# Side-chain replacements in a minibinder against a bacterial exonuclease domain-containing protein

Target, a bacterial exonuclease domain-containing protein (possibly one domain of it): MVLSLKEMLVIDLEATCWEDRRPAGQTPEIIEIGLCRLDLETLQPHEKTSILVRPEQSEISPFCTELTSITPDMVAKDGIPFAEACSRLRKRFGAKTKPWASYGNYDRLQFERQCSQTEIPLPLSPTHLNIKTMVALHLQLPREVGMKAALQMLKIPLEGRHHRGDDDAWNTAKIAARLLATLQKTQTP

Starting binder: MLTPEERRARQDRVIAEYLAFAAEYGITPDVEDVVSWLDQDGLEPPDGDRASLRRRFRRYLARR

Predicted complex (target, then binder):
């Protein structure tokens, strides 16, 4: 596989979730793929995108809607099947040939689990950066911190709604850009 | 394997450590960060215990 290092995809997922016990027979399923492109030459994020996905084996609980602002009606109206969402990542975004990043490991693990369960090939390259770990290392923290705390500590304004995939992907891309810019600086004192 | 009491006691210690960390670094406390710390320590609550964890965290915040 030939990896292109001109652009990185920054991805944030929202999935079905529950405050209390998960109903029998239901499993977390992606309901939103948020993403944006991070130009690796200019370190400018662009093309903030939200793809709503219809769950097949689970329902969107009231807790999930409260957390994400994603309602069952939104997904019924504008959501696409998971297979179609994966195809869009491969075709429109070239996701198999680019590095990608997320804030933490959850998004990678959820994609891997759901692709395995549905027998759909993973639409993402194996080259993944965990921005959460990079933040903790950069700031020399004893423990990893959430995205809101990272934005606060780096003095980057939170834009949009927290817990919407496209806004979280956008804010994660701003963090990634800051970290990458710092690495470029230390290489050229 | 931890008993429920042992798991809760360890979770409470992680909550206290998190709140001390947040105070030291000037971070607004957030229950999602605590859940992340518990996950890192292998103390992630089962699905049925997540509401209880969130209530305990809110109680710790209210004492401040």
């Amino acid at each position: 596989m030939v990896l292109s290092l001109k652009e990185m995809l920054v991805i944030d997922l929202e999935a079905t979730c529950w405050e209390d016990r998960r109903p029998a027979g239901q499993t977390p399923e992606i309901i939103e793929i948020g993403l944006c492109r991070l130009d690796l030459e200019t370190l400018q994020p662009h093309e903030k995108t939200s793809i709503l996905v219809r769950p097949e084996q689970s329902e969107i609980s009231p807790f999930c809607t409260e957390l994400t602002s994603i309602t069952p009606d939104m997904v019924a109206k504008d959501g696409i099947p998971f297979a179609e969402a994966c195809s869009r990542l491969r075709k429109r975004f070239g996701a198999k040939t680019k590095p990608w990043a997320s804030y933490g490991n959850y998004d990678r693990l959820q994609f891997e689990r759901q692709c395995s369960q549905t027998e759909i090939p993973l639409p993402l390259s194996p080259t993944h950066l965990n921005i959460k770990t990079m933040v903790a290392l950069h700031l020399q923290l004893p423990r990893e911190v959430g995205m809101k705390a990272a934005l606060q500590m780096l003095k980057i304004p939170l834009e949009g709604r927290h817990h919407r995939g496209d806004d979280d992907a956008w804010n994660t891309a701003k963090i990634a850009a800051r970290l990458l810019a710092t690495l470029q600086k230390t290489q050229t004192p | 394997m931890l008993t429920p009491e042992e798991r809760r006691a360890r979770q409470d210690r992680v909550i206290a450590e998190y709140l001390a960390f947040a105070a030291e670094y000037g971070i607004t406390p957030d229950v999602e960060d605590v859940v992340s710390w518990l996950d890192q320590d292998g103390l992630e609550p089962p699905d049925g215990d997540r509401a209880s964890l969130r209530r305990r965290f809110r109680r710790y915040l209210a004492r401040r």

All structures and binding outcomes here were computed, not measured.

## Tyr25 to Phe, Asp33 to Glu

Carrying Tyr25 to Phe and Asp33 to Glu, the binder was predicted to bind more weakly than the starting design. Phe25 still packed against target Met153 but lost Leu141, perhaps through its shorter reach. Glu33 kept the hydrogen bond to the target's Gly146 backbone and added contact with Val145. The start remained the working design, which changed only when a variant bettered it.

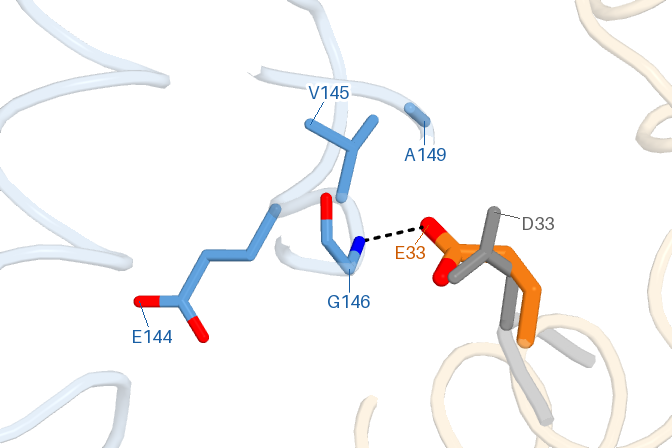
Asp33 to Glu beside target Val145 and Gly146, with the old side chain gray, the new one orange and target residues blue. Only one of the repeated predictions is pictured each time, with dashes for its possible hydrogen bonds; the text follows the consensus of the predictions, so the two can differ.

## Asp30 to Asn, Glu32 to Arg

With Asp30 to Asn and Glu32 to Arg, predicted binding came out weaker. The original acids had only grazed target Lys148 and His163. Losing negative charge there may have mattered, but the variant could not be placed reliably.

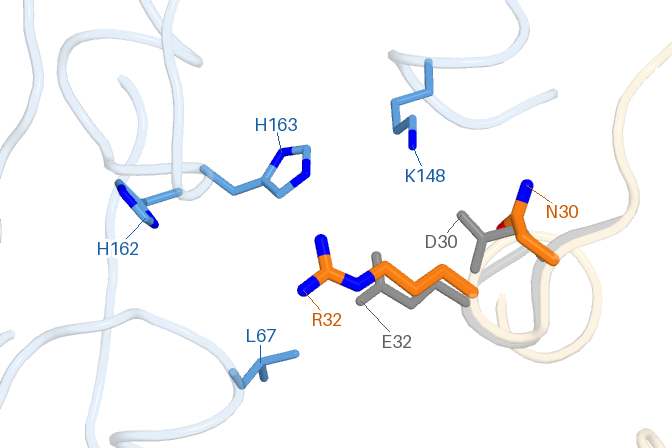
Asp30 to Asn and Glu32 to Arg near target Lys148 and His163.

## Phe21 to Trp, Trp37 to Phe

Phe21 to Trp with Trp37 to Phe was expected to weaken binding. Trp21, in the first helix, traded target Pro142 for Leu141 and Met153. Phe37, in the second, still lay against target Arg143 but lacked the ring NH to hydrogen-bond to the Glu144 backbone, a plausible cost.

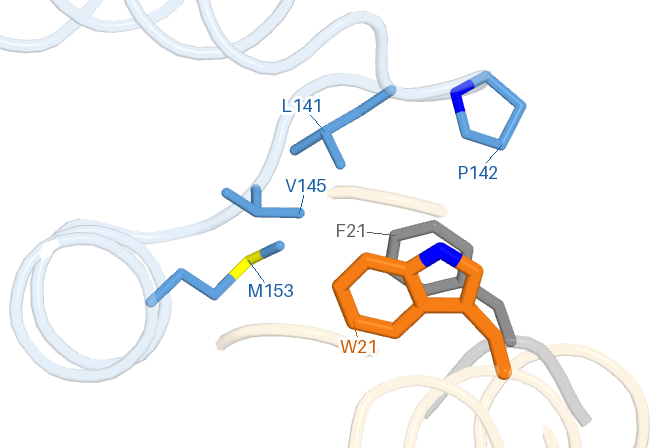
Phe21 to Trp among target Leu141, Pro142, Val145 and Met153.

## Tyr25 to Val, Trp37 to Gln

In the Tyr25 to Val, Trp37 to Gln variant, the modelled interaction was greatly weakened. No dependable pose emerged, possibly because the rings that had covered target Leu141, Met153 and Arg143 were gone.

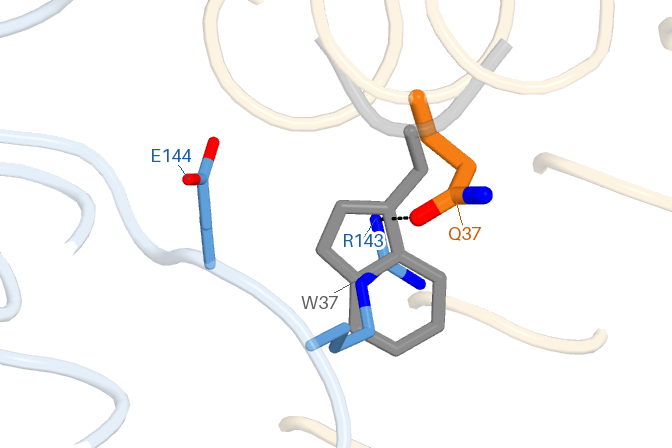
Trp37 to Gln near target Arg143 and Glu144.

## Arg50 to Gln, Arg54 to Tyr

Carrying Arg50 to Gln and Arg54 to Tyr, the binder roughly matched the working design in predicted strength. In the third helix, Gln50 only brushed the target, as arginine had, and Tyr54 took over the packing against target Phe63. Neither charge seemed essential, and the pair was not kept.

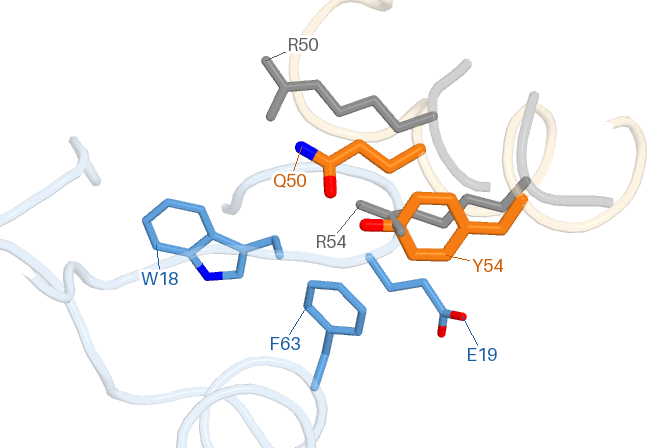
Arg50 to Gln and Arg54 to Tyr near target Trp18, Glu19 and Phe63.

## Glu5 to Ala, Ser36 to Met

With Glu5 to Ala and Ser36 to Met, computed binding came out stronger. Position 5 made no lasting target contact in either form. Ser36 had hydrogen-bonded to target Lys132, whereas the long, flexible Met36 packed against Lys132, Glu144 and Val145. That broader coverage was the likelier cause, though it was not tested alone. Both replacements entered the working design.

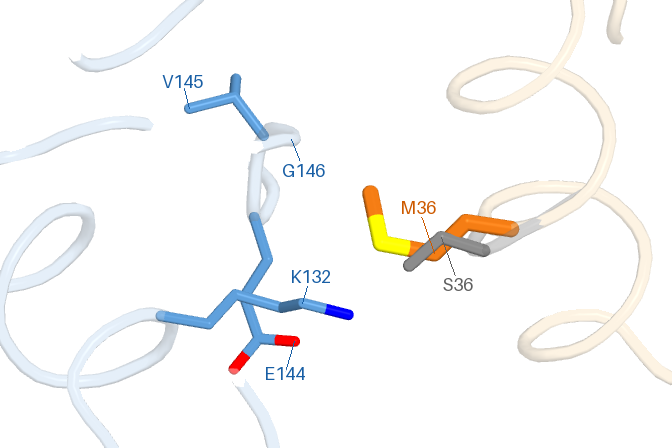
Ser36 to Met beside target Lys132, Glu144 and Val145.

## Tyr25 to Lys, Glu32 to Arg

Tyr25 to Lys with Glu32 to Arg was expected to reduce affinity. Lys25 touched target Met153 but not Leu141, bringing a charge to a nonpolar patch. In the working design Glu32 hydrogen-bonded to target His163, whereas Arg32 merely grazed Leu67. Either loss could have contributed.

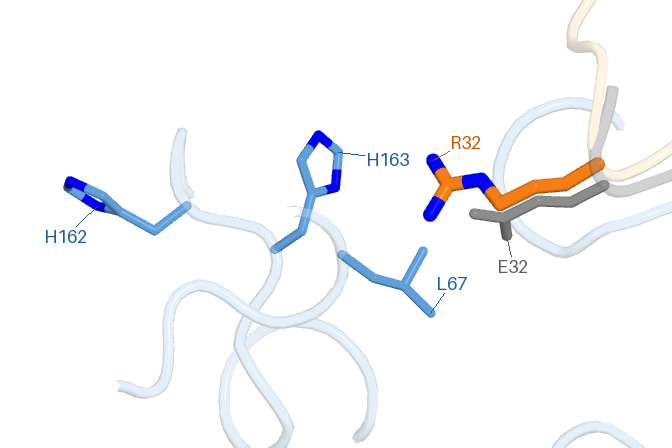
Glu32 to Arg near target Leu67 and His163.

## Gln40 to Glu, Asp49 to Glu

In the Gln40 to Glu, Asp49 to Glu variant, the predicted interaction was essentially preserved. Neutral Gln40 had hydrogen-bonded to both target Arg143 and Glu144. Glu40 formed a salt bridge with the former but sat near the like charge of the latter. Binder loop residue Glu49 gained a backbone hydrogen bond to target Asp20. Gains and repulsion may have cancelled, and neither replacement was kept.

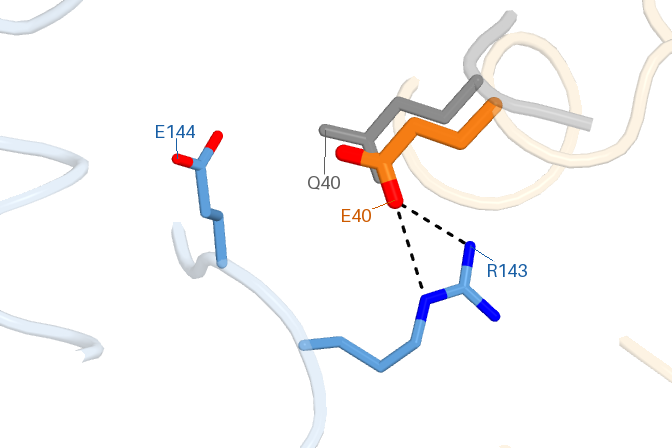
Gln40 to Glu beside target Arg143 and Glu144.

## Glu32 to Arg, Gln40 to Met

Carrying Glu32 to Arg and Gln40 to Met, the binder formed a far weaker modelled interaction. Arg32 retained a hydrogen bond to target His163 but lost the packing there. Met40 rested on target Arg143 without glutamine's hydrogen bonds, suggesting that packing was a poor substitute.

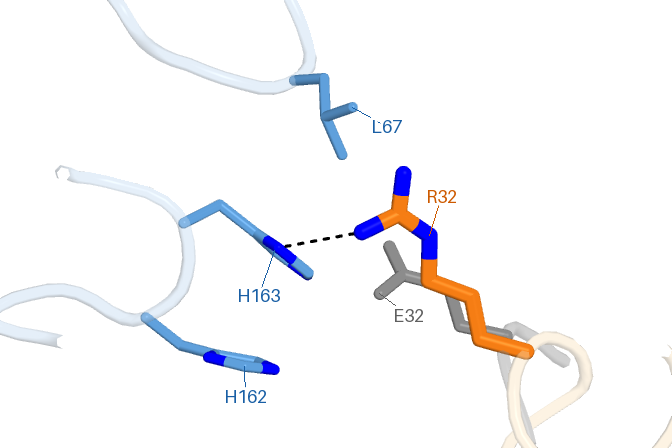
Glu32 to Arg near target His162 and His163.

## Gly26 to Ser, Asp30 to Ser

With Gly26 to Ser and Asp30 to Ser, predicted binding came out weaker. These binder loop positions lost their faint contacts with target Gln152 and Lys148. Such small losses explained little, although the loop may have depended on glycine's flexibility.

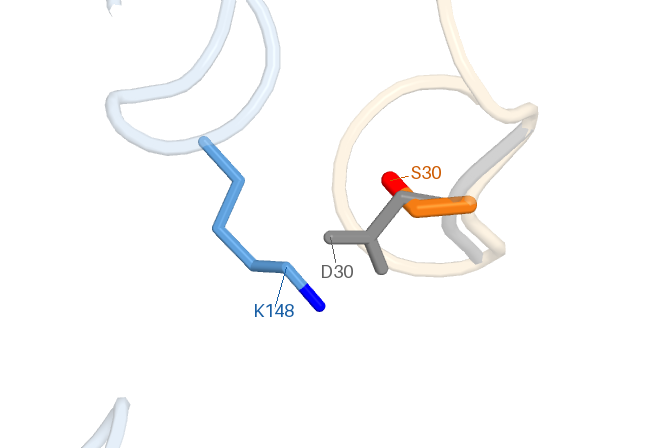
Asp30 to Ser near target Lys148.

## Tyr25 to Val, Ile27 to Arg

Tyr25 to Val with Ile27 to Arg was expected to weaken binding sharply. Ile27 had nestled against target Ala149, Gln152 and Met153, next to Tyr25. Shrinking one side chain and charging the other probably disrupted this largely nonpolar cluster, but the new pose was too uncertain to tell.

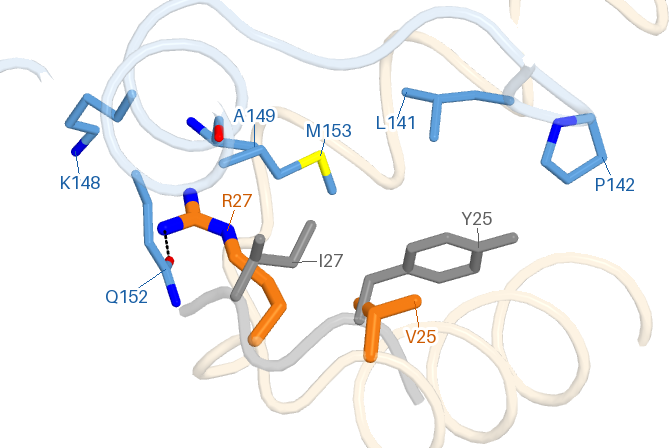
Tyr25 to Val and Ile27 to Arg near target Leu141, Ala149, Gln152 and Met153.

## Leu38 to Val, Asp49 to Glu

In the Leu38 to Val, Asp49 to Glu variant, the computed interaction was strengthened. Neither residue at position 38 steadily touched the target. Asp49 had only skimmed target Asp20, but the Glu49 backbone hydrogen-bonded to it, and binder Gly48 gained a backbone-to-backbone bond there. The loop seemed better seated. Since Glu49 had brought no net gain alongside Glu40, either Glu40 had masked its benefit or Val38 helped indirectly. Both new replacements joined the working design.

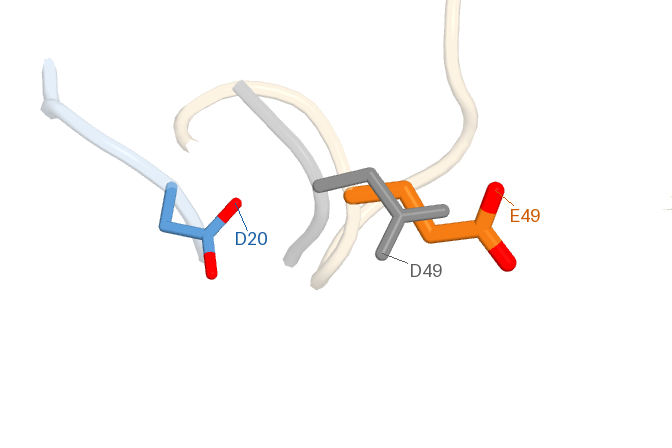
Asp49 to Glu beside target Asp20.

## Thr28 to Asn, Trp37 to Tyr

Carrying Thr28 to Asn and Trp37 to Tyr, the binder was predicted to bind much more weakly. Asn28 kept the backbone hydrogen bond to target Gln152 but not the one from threonine's side chain. Tyr37 still bonded to the target's Glu144 backbone, yet its own backbone let go of Arg143. Both losses may have counted.

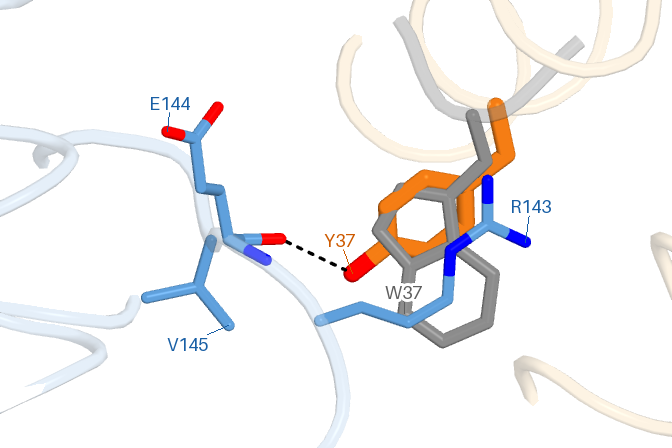
Trp37 to Tyr beside target Arg143 and Glu144.

## Phe21 to Trp, Gln40 to Ile

With Phe21 to Trp and Gln40 to Ile, modelled binding came out far weaker. The bulkier Trp21 again missed target Pro142, and binder Tyr25 slipped off Leu141. Ile40, unable to form side-chain hydrogen bonds, lost hold of target Arg143 and Glu144.

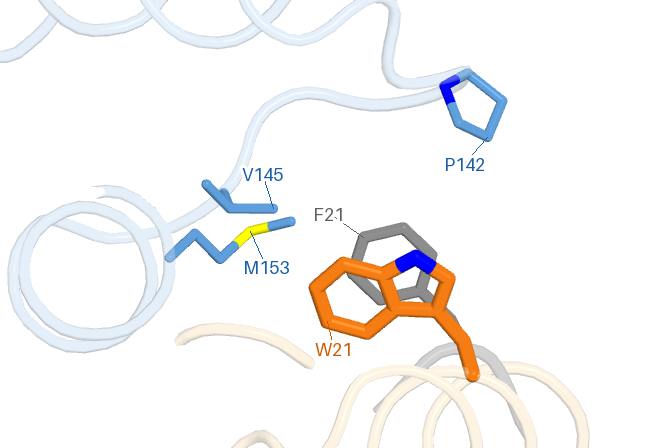
Phe21 to Trp beside target Pro142, Val145 and Met153.

## Asp47 to Tyr, Gly48 to Arg

Asp47 to Tyr with Gly48 to Arg was expected to lower affinity. Asp47 had touched target Arg21 and bonded to the Arg22 backbone, while Tyr47 lay against Glu19 and Asp20 instead. Backbone bonds from binder positions 48 to 50 to target Asp20 disappeared, suggesting that the bulkier loop fitted poorly.

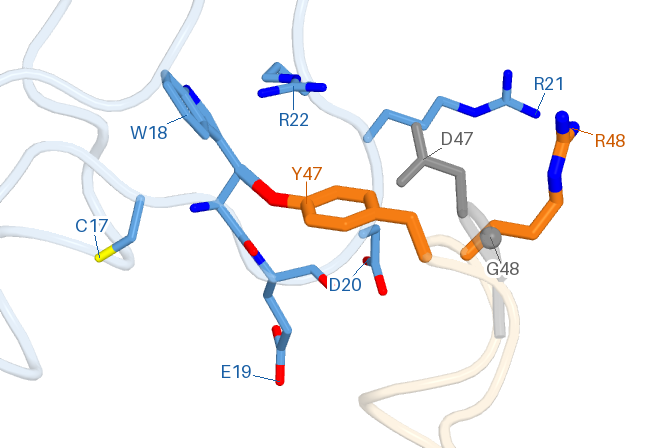
Asp47 to Tyr and Gly48 to Arg near target Glu19, Asp20, Arg21 and Arg22.

## Ile27 to Thr, Trp37 to Tyr

In the Ile27 to Thr, Trp37 to Tyr variant, the predicted interaction was weakened. Thr27 kept isoleucine's partners, target Ala149, Gln152 and Met153, but offered less nonpolar surface. Tyr37 again lost the backbone bond to target Arg143.

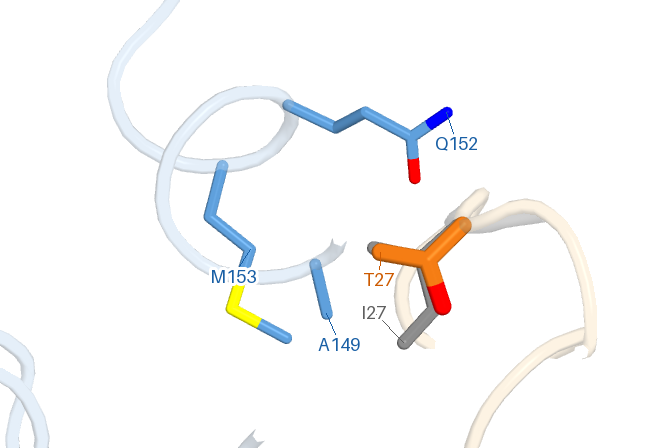
Ile27 to Thr beside target Ala149, Gln152 and Met153.

## Trp37 to Glu, Arg54 to Phe

Carrying Trp37 to Glu and Arg54 to Phe, the binder formed a much weaker computed interaction. Position 54 only grazed target Phe63, before and after. Glu37 gained a salt bridge with target Arg143, but the hydrogen bonds from binder positions 37 and 40 to Arg143 and Glu144 vanished. Charge pairing apparently could not replace the large ring.

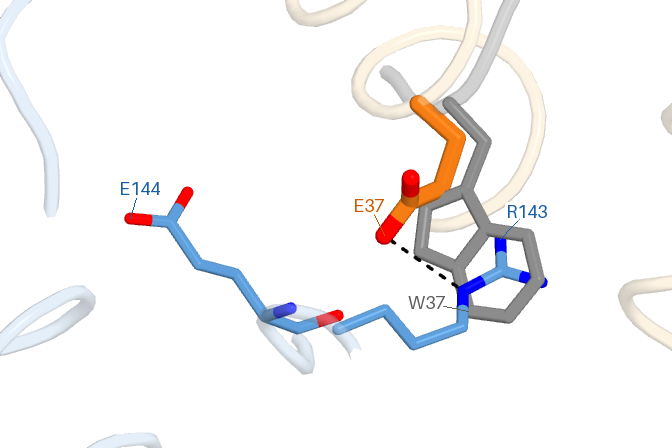
Trp37 to Glu beside target Arg143 and Glu144.

## Tyr25 to Ala, Asp47 to Phe

With Tyr25 to Ala and Asp47 to Phe, predicted binding came out far weaker. Ala25 left target Leu141 and scarcely reached Met153. Phe47 gave up target Arg21 and Arg22 for a glancing contact with Asp20. Separate parts of the interface thus appeared to loosen together.

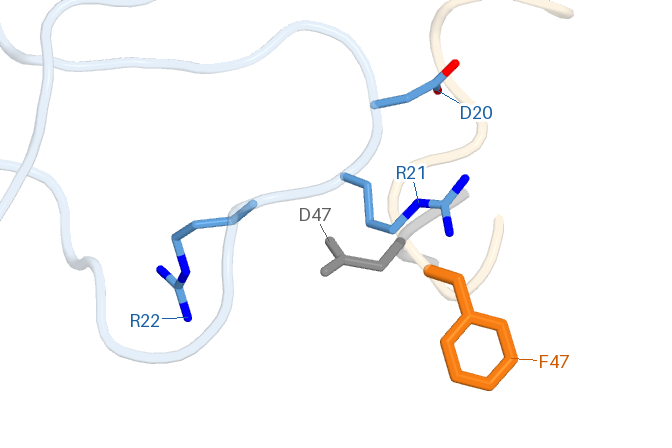
Asp47 to Phe near target Asp20, Arg21 and Arg22.

## What the predictions favor

The best design combined Glu5 to Ala, Ser36 to Met, Leu38 to Val and Asp49 to Glu. It was predicted to bind far better than the start, with a confidently modelled interface.

Final binder: MLTPAERRARQDRVIAEYLAFAAEYGITPDVEDVVMWVDQDGLEPPDGERASLRRRFRRYLARR

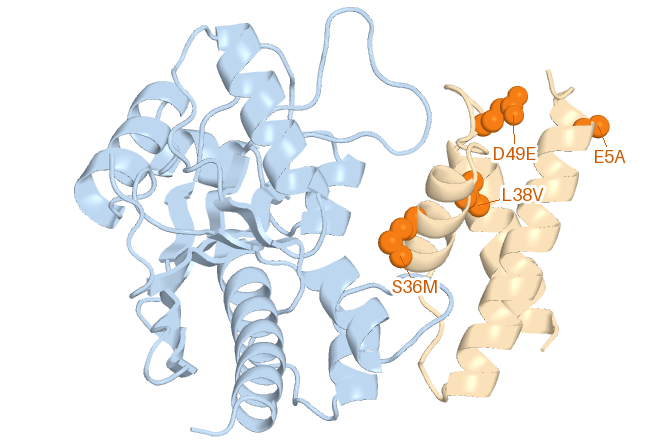
The final complex, with the target pale blue, the binder pale orange and side chains that differ from the start as orange spheres.

Because replacements came in pairs, preferences at single positions remain inferences. The predictions favored binder Phe21, Tyr25 and Ile27 as nonpolar cover for target Leu141, Pro142, Val145, Ala149 and Met153, with Thr28 hydrogen-bonding to Gln152.

Along the target stretch from Arg143 to Gly146, they favored the binder's Met36 for packing, Trp37 for a broad ring that donates a hydrogen bond, and Gln40 for polar bonds. Binder Asp33 bonded to the target's Gly146 backbone, and Asp41 paired with Arg143. Against target Asp20 to Arg22, the preferred binder loop held Asp47, Gly48 and Glu49 and bound largely through backbone hydrogen bonds. Binder positions 50 and 54 appeared more tolerant.

The predictions argued against smaller or charged side chains at binder positions 25 and 27, tryptophan at 21, arginine at 32, replacing Trp37, nonpolar residues at 40, and bulk at 47 and 48.